Designing a minibinder against a VapC family toxin

The target is a type II toxin-antitoxin system VapC family toxin from Bacteria candidate phyla.

Target sequence: MKKYFIDTNYFLRFFLKEEKKQFDIIYSLFQKGINKEVKLFTSVVVFFEIYWVLSSFYKKKKNKIIEFLKKILKLNFIEFENRLILEEAVNFFQKFNLDLEDCYNLAYAKLKKANQFATFDQILNKLSAENLR

Starting binder sequence: SMSREEELREEIAEIEERFEPIRQRYKKVLKRLYEAYERLEAHEKAGDEEGAEEDREEIAELEEQQHEIAREFLKLAKKKRALKRELREVSS

The two are predicted to dock like this:
């Protein structure tokens, strides 16, 4: 069975639909993934690249970014590296005034039962101490 | 002399200004891609294989440009995120 790594632009072009022919190509591949004709997977790096591009290039507001990231995580036919941690990170992103990277690290630290961050960032140090107990 | 915090804010502002011309270039490439695909469809329906092949070559060149522009704005977005993280550390 053929395996495809799904890159950042496949997700962006699928959901933003800026060019119809590219959307159709991606949709066809995703249908093969749904039908288990191919295996589709991606990485945590891709998830963060999507966030960076939506925020900076597309100038999306936080609530729209959260909507986009949740839609991506609902693509159950795509295997995500650390999907459950990413889902919790998005929940923390919605709850706290932190960037997504910090939310991911907080979610991961929580899974590993850390008590606090060892960090020189005083905001993150305080927040982790308050939320990891 | 300028503090590190002021330097970081200026670097972030410079990156923000660089995005707009990149957005405009990307929009133009997308428009040209749409037009090239419409020409390709028309040439294919007319049986004009020479015209269709020219369109396919143009589409390939435009997709290359699209990829280069997308790589450029991802690189800038990464740089901005690194600067914003450093700014928070200095400001905390």
């Amino acid at each position: 069975m053929k395996k495809y790594f799904i890159d950042t632009n496949y997700f962006l072009r699928f959901f933003l639909k800026e060019e119809k022919k590219q959307f159709d190509i991606i949709y066809s591949l995703f249908q093969k993934g749904i039908n288990k004709e191919v295996k589709l997977f991606t990485s945590v790096v891709v998830f963060f690249e999507i966030y960076w591009v939506l925020s900076s290039f597309y100038k999306k507001k936080k609530n729209k970014i959260i909507e986009f990231l949740k839609k991506i995580l609902k693509l159950n036919f795509i295997e995500f590296e650390n999907r459950l941690i990413l889902e919790e990170a998005v929940n923390f992103f919605q709850k706290f005034n932190l960037d997504l990277e910090d939310c991911y690290n907080l979610a991961y630290a929580k899974l590993k039962k850390a008590n606090q961050f060892a960090t020189f960032d005083q905001i993150l140090n305080k927040l982790s101490a308050e939320n990891l107990r | 002399s300028m503090s590190r915090e002021e330097e970081l804010r200026e670097e972030i502002a410079e990156i923000e200004e660089r995005f707009e011309p990149i957005r405009q270039r990307y929009k133009k490439v997308l428009k040209r891609l749409y037009e090239a695909y419409e020409r390709l469809e028309a040439h294919e329906k007319a049986g004009d294989e020479e015209g269709a092949e020219e369109d396919r070559e143009e589409i390939a060149e435009l997709e290359e440009q699209q990829h280069e522009i997308a790589r450029e704005f991802l690189k800038l977005a990464k740089k901005k995120r690194a600067l914003k993280r450093e700014l928070r550390e200095v400001s905390s």

All structures and outcomes here are computed predictions, and none comes from a binding measurement.

What does I22→F do in the binder's first helix? The variant ranks worse than the starting design, which remains the incumbent. Isoleucine rests against target F57, whereas phenylalanine only grazes it, and binder F19 loses its own contact with that ring. The larger side chain probably fits the space less well.

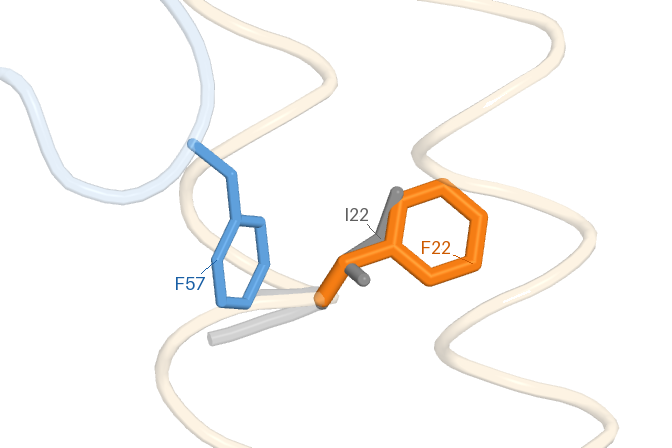
Binder I22→F beside target F57, with the old side chain gray, the new one orange and target residues blue. These views use one predicted model apiece and draw its polar contacts as dashes; only those that persist from model to model count as bonds in the text.

How does Q66→E fare in the second helix? It ranks far worse. Glutamine lies against target R13 and hydrogen bonds to target Q22, but with glutamate the binder cannot be placed reliably. A negative charge might seem suited to an arginine neighbor, yet glutamate cannot donate a hydrogen bond as the amide can, which may matter here.

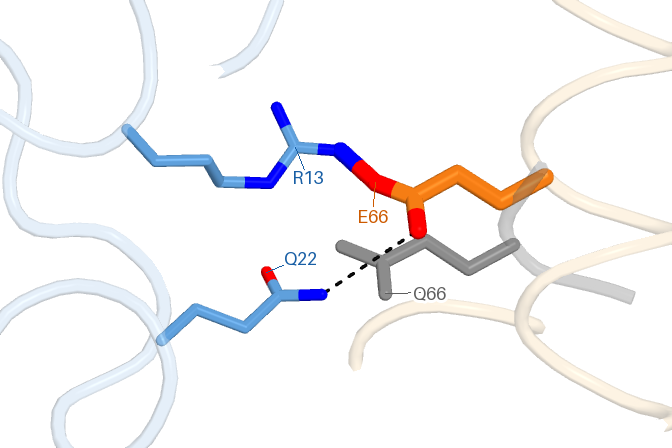
Binder Q66→E with target R13 and Q22.

What follows from L30→Y in the first helix? Binding is predicted to diminish sharply. Leucine touches target E18, while tyrosine touches both E18 and E19 and hydrogen bonds to their backbone. However, binder F19 and I22 lose target F57, so accommodating the ring may shift the helix at a cost that outweighs the new bonds.

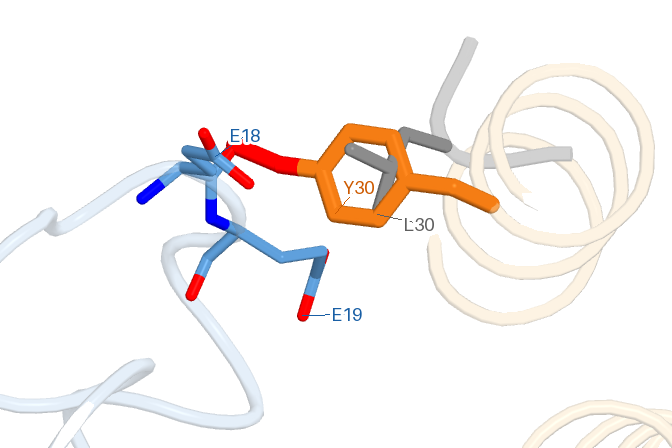
Binder L30→Y with target E18 and E19.

What about A77→K in the second helix? This mutation is predicted to impair binding severely. Alanine sits against target W52, and with lysine there is no trustworthy model of the complex. A long, charged side chain probably lacks room where a methyl group fits.

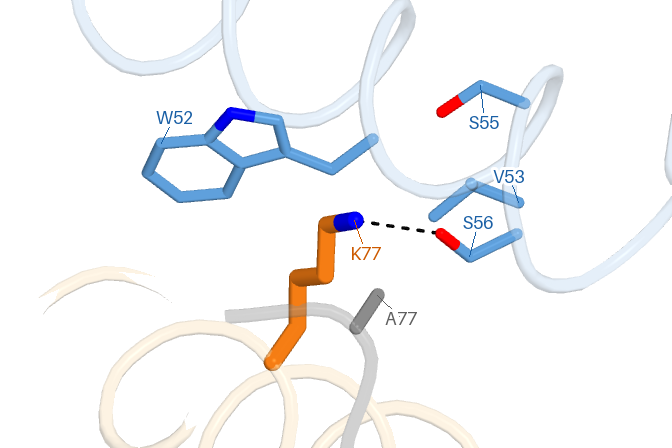
Binder A77→K near target W52, V53, S55 and S56.

How does the first helix respond to R23→Y? The variant ranks much worse. Arginine hydrogen bonds to the backbone of target S56 and F57 and lies along F57 and K59. Tyrosine contacts target F57 and Y58 but makes neither bond. Those backbone bonds appear to be worth more than relief from the like charge of target K59.

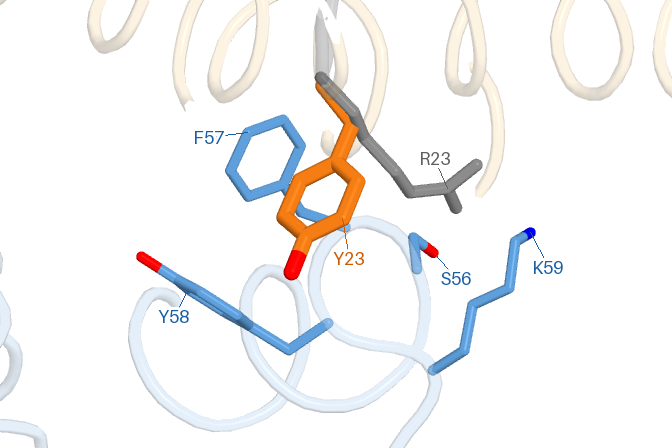
Binder R23→Y with target S56, F57, Y58 and K59.

What happens with R85→K, late in the second helix? The ranking hardly moves, and the incumbent stays. Arginine forms a salt bridge with target D102, while lysine finds no lasting partner. The bridge may be dispensable, although new contacts, including a hydrogen bond from binder H67 to target R13, could be compensating.

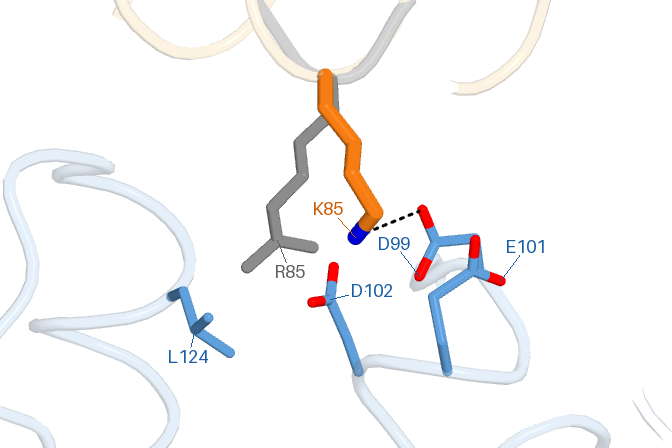
Binder R85→K near target D99, E101, D102 and L124.

Back at position 66, what does Q66→S bring? It is predicted to impair binding greatly. Serine hydrogen bonds to target R13 but gives up the bond to target Q22, and binder F19 and I22 lose target F57. Together with the glutamate variant, this suggests that both glutamine's length and its neutral amide matter.

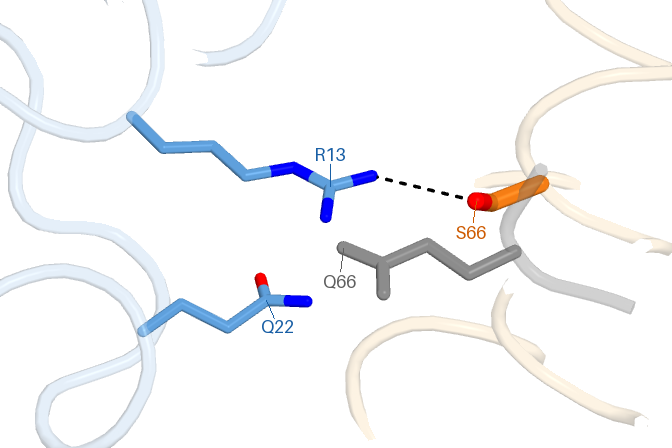
Binder Q66→S with target R13 and Q22.

What is the effect of Y37→F in the first helix? Predicted binding is about the same, so tyrosine stays. Both rings lie against target E19 and K21, suggesting that the hydroxyl adds little. Binder F19 and I22 lose target F57 here too, amid gains elsewhere, so that loss alone cannot explain the earlier setbacks.

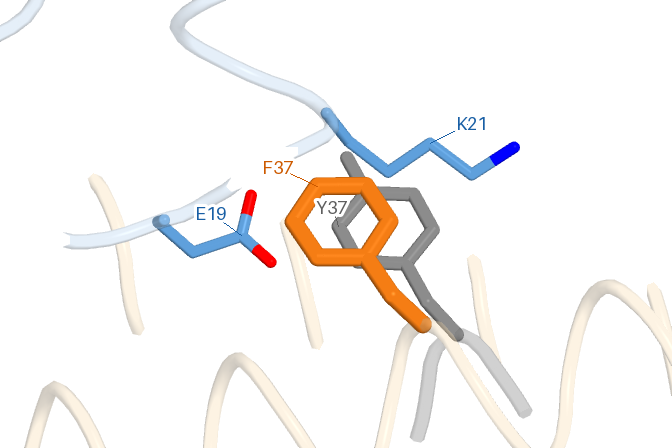
Binder Y37→F with target E19 and K21.

Where does R85→N leave the design? It ranks about level with the incumbent and is not adopted. Asparagine gives up the salt bridge to target D102 and only brushes target D99. With no other contacts gained, this is clearer evidence that the starting design does not depend on that bridge.

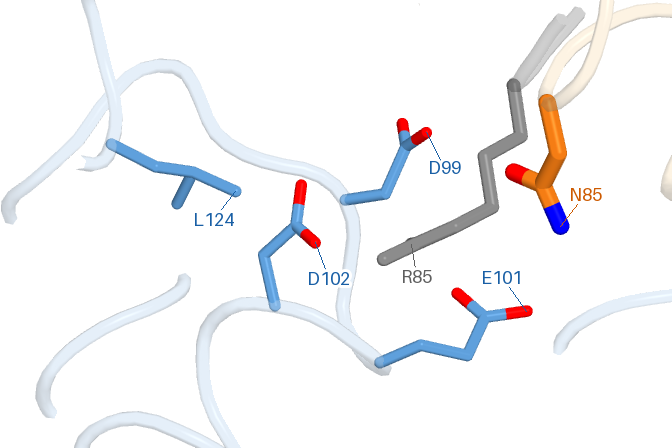
Binder R85→N near target D99, E101, D102 and L124.

One turn earlier in the helix, what does R81→N do? It is predicted to improve binding, and the variant becomes the incumbent. Arginine contacts target Y51 and W52, hydrogen bonds to Y51, and forms salt bridges with target D99 and E101. Asparagine keeps only the W52 contact and a hydrogen bond to E101. Meanwhile, binder A77 reaches target V53 and binder R85 gains a salt bridge to E101. The shorter side chain may let its neighbors settle more closely against the target.

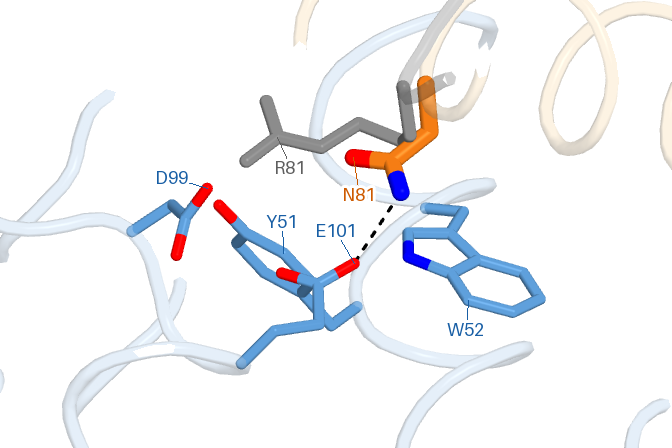
Binder R81→N with target Y51, W52, D99 and E101.

With N81 in place, how does A70→W fare in the second helix? The variant ranks far worse. Alanine is only just in reach of target N9 and R13. Tryptophan extends to target L12, but binder A77 loses target W52, and binder F19 and I22 lose target F57. The bulky ring may wedge the two surfaces apart.

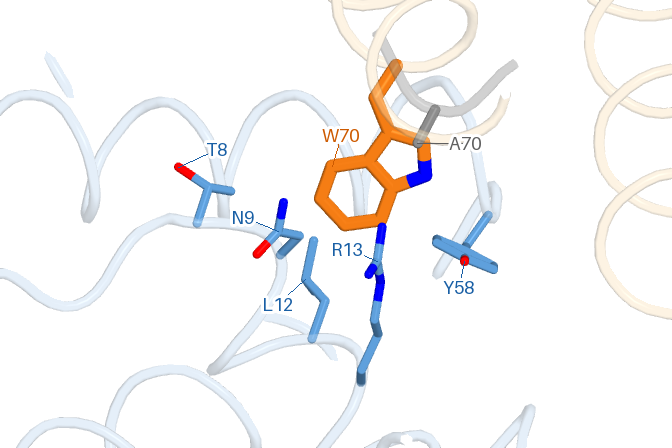
Binder A70→W near target T8, N9, L12, R13 and Y58.

What comes of L74→I, in the middle of that helix? Predicted binding gets a boost, and I74 joins N81 in the incumbent. Isoleucine keeps leucine's contacts with target E49 and V53 and adds target T8. The two side chains are equal in size, so branching nearer the backbone probably suits the shape of this surface.

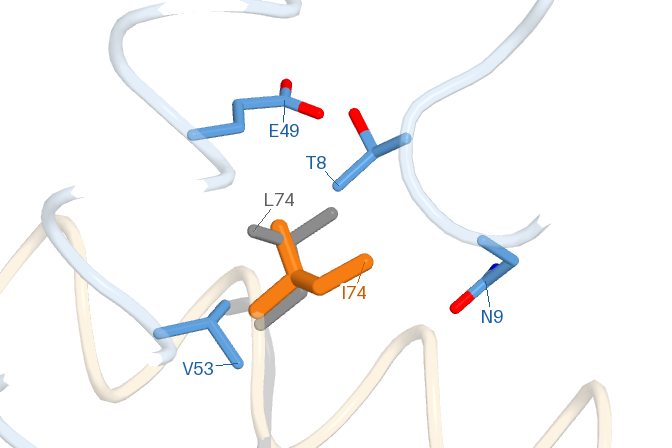
Binder L74→I with target T8, N9, E49 and V53.

How does K78→R, a turn further along, compare? It ranks about the same, and lysine is retained. In this background either side chain simply lies against target W52. Both offer a long hydrocarbon stem and a positive tip, which may make them interchangeable beside the ring.

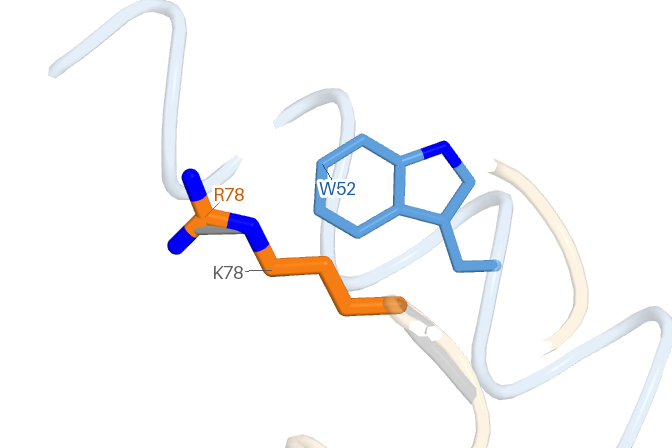
Binder K78→R beside target W52.

Returning to the first helix, what does Y26→R change? It is predicted to diminish binding. Tyrosine rests on target F57. Arginine keeps that contact, adds a salt bridge to target E18, and touches and hydrogen bonds to target Y58. These gains do not explain the result, though an aromatic ring may complement F57 better than a flexible, charged chain.

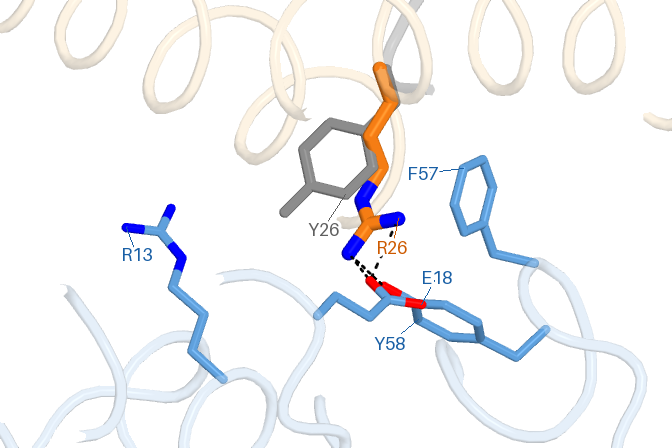
Binder Y26→R with target R13, E18, F57 and Y58.

What about F73→L in the second helix? The ranking is essentially unchanged, so phenylalanine stays. Leucine touches the same target residues, V53 and F57, although binder H67 loses a hydrogen bond to target R13. Hydrophobic contact seems sufficient at position 73, without an aromatic ring.

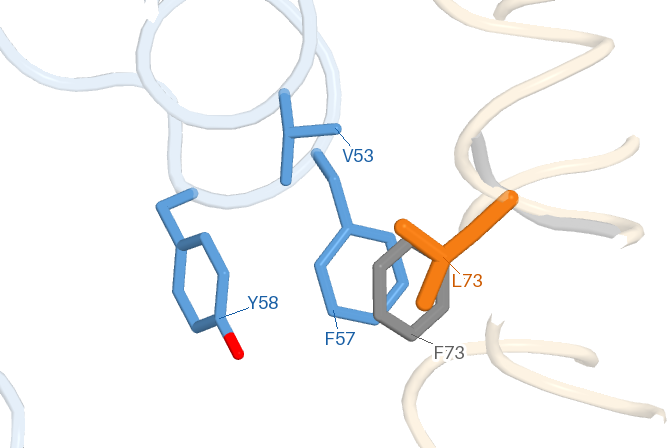
Binder F73→L near target V53, F57 and Y58.

How does L33→F play out in the first helix? The variant ranks much worse. Leucine only skims target E19 and Q22, while phenylalanine presses against both. Contacts rearrange nearby, and farther away binder R23 loses its bond to the backbone of target S56 and its contact with target K59. The added bulk may displace the helix.

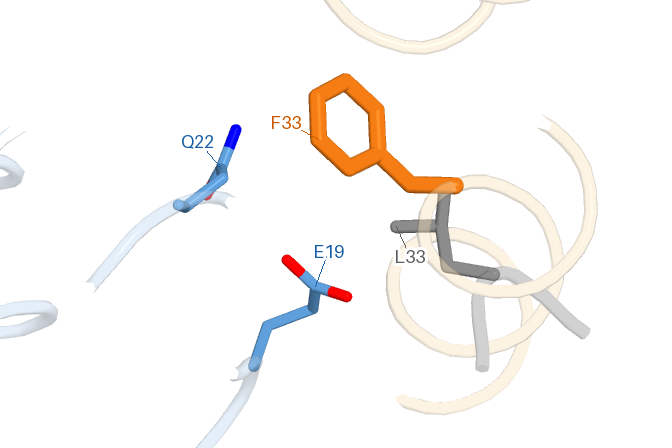
Binder L33→F with target E19 and Q22.

What results from H67→D in the second helix? The variant ranks better and takes over as the incumbent. Histidine's hydrogen bond to target R13 gives way to a salt bridge, and binder E63 gains a hydrogen bond to target Q22. Aspartate appears well placed to complement the arginine's charge while leaving binder Q66 in its role.

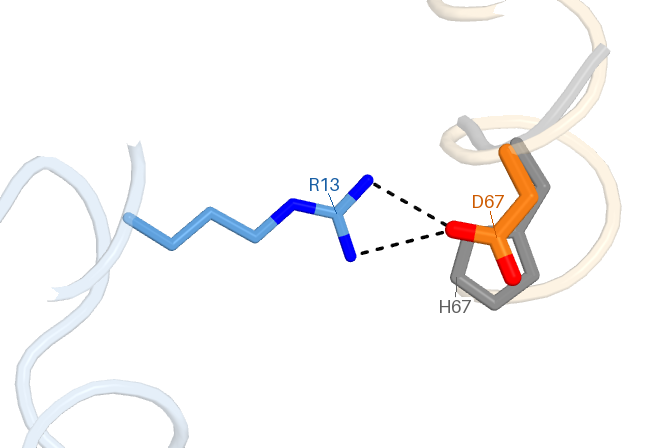
Binder H67→D beside target R13.

With D67 in place, what does F73→V do? Predicted binding barely changes, and the incumbent stands. Valine still reaches target V53 and F57. Binder E63 loses its bond to target Q22, while binder Y26 gains one to target E18. As with leucine, a smaller hydrophobic side chain appears adequate.

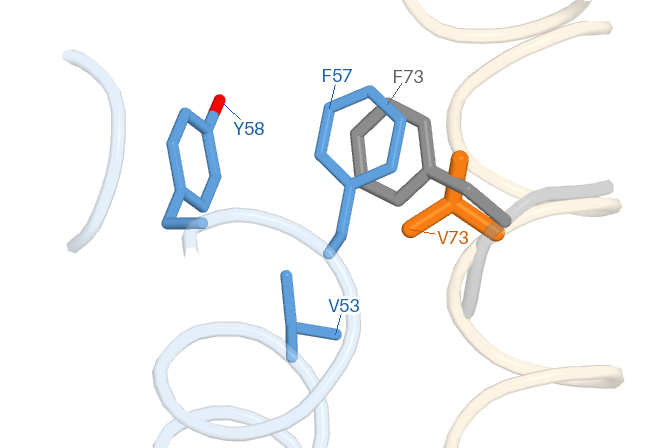
Binder F73→V near target V53, F57 and Y58.

The best design overall carries R81→N, L74→I and H67→D. It ranks far better than the start, and its interface is predicted with confidence.

Final binder sequence: SMSREEELREEIAEIEERFEPIRQRYKKVLKRLYEAYERLEAHEKAGDEEGAEEDREEIAELEEQQDEIAREFIKLAKKKNALKRELREVSS

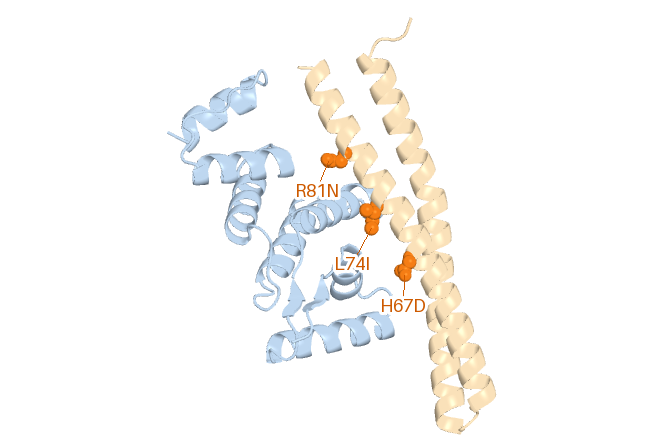
The final complex, with the target pale blue, the binder pale orange and the side chains that differ from the start as orange spheres.

So what does this target want from a binder? The predictions favor a close hydrophobic fit around target W52, V53 and F57. Binder F19, I22 and Y26 gather around F57, with isoleucine preferred to phenylalanine at 22 and tyrosine to arginine at 26. In the second helix, they favor isoleucine at 74, a small alanine at 77 and a hydrophobic residue of almost any size tried at 73. Lysine or arginine serves at 78, and either tyrosine or phenylalanine at 37.

Among the binder's polar contacts, the predictions favor R23 for the backbone of target S56 and F57, Q66 for target R13 and Q22, D67 for the charge of R13, and the short N81 for target W52 and E101. Binder R85 and R88 face the target's acidic patch around D102, though position 85 is tolerant in the starting design and 88 is untested.

The changes to avoid are aromatic bulk at binder positions 30, 33 and 70, lysine at 77, and replacements that sacrifice the hydrogen bonds of R23 or Q66. In these models, an added contact seems to help mainly when the side chain fits without disturbing the rest of the interface.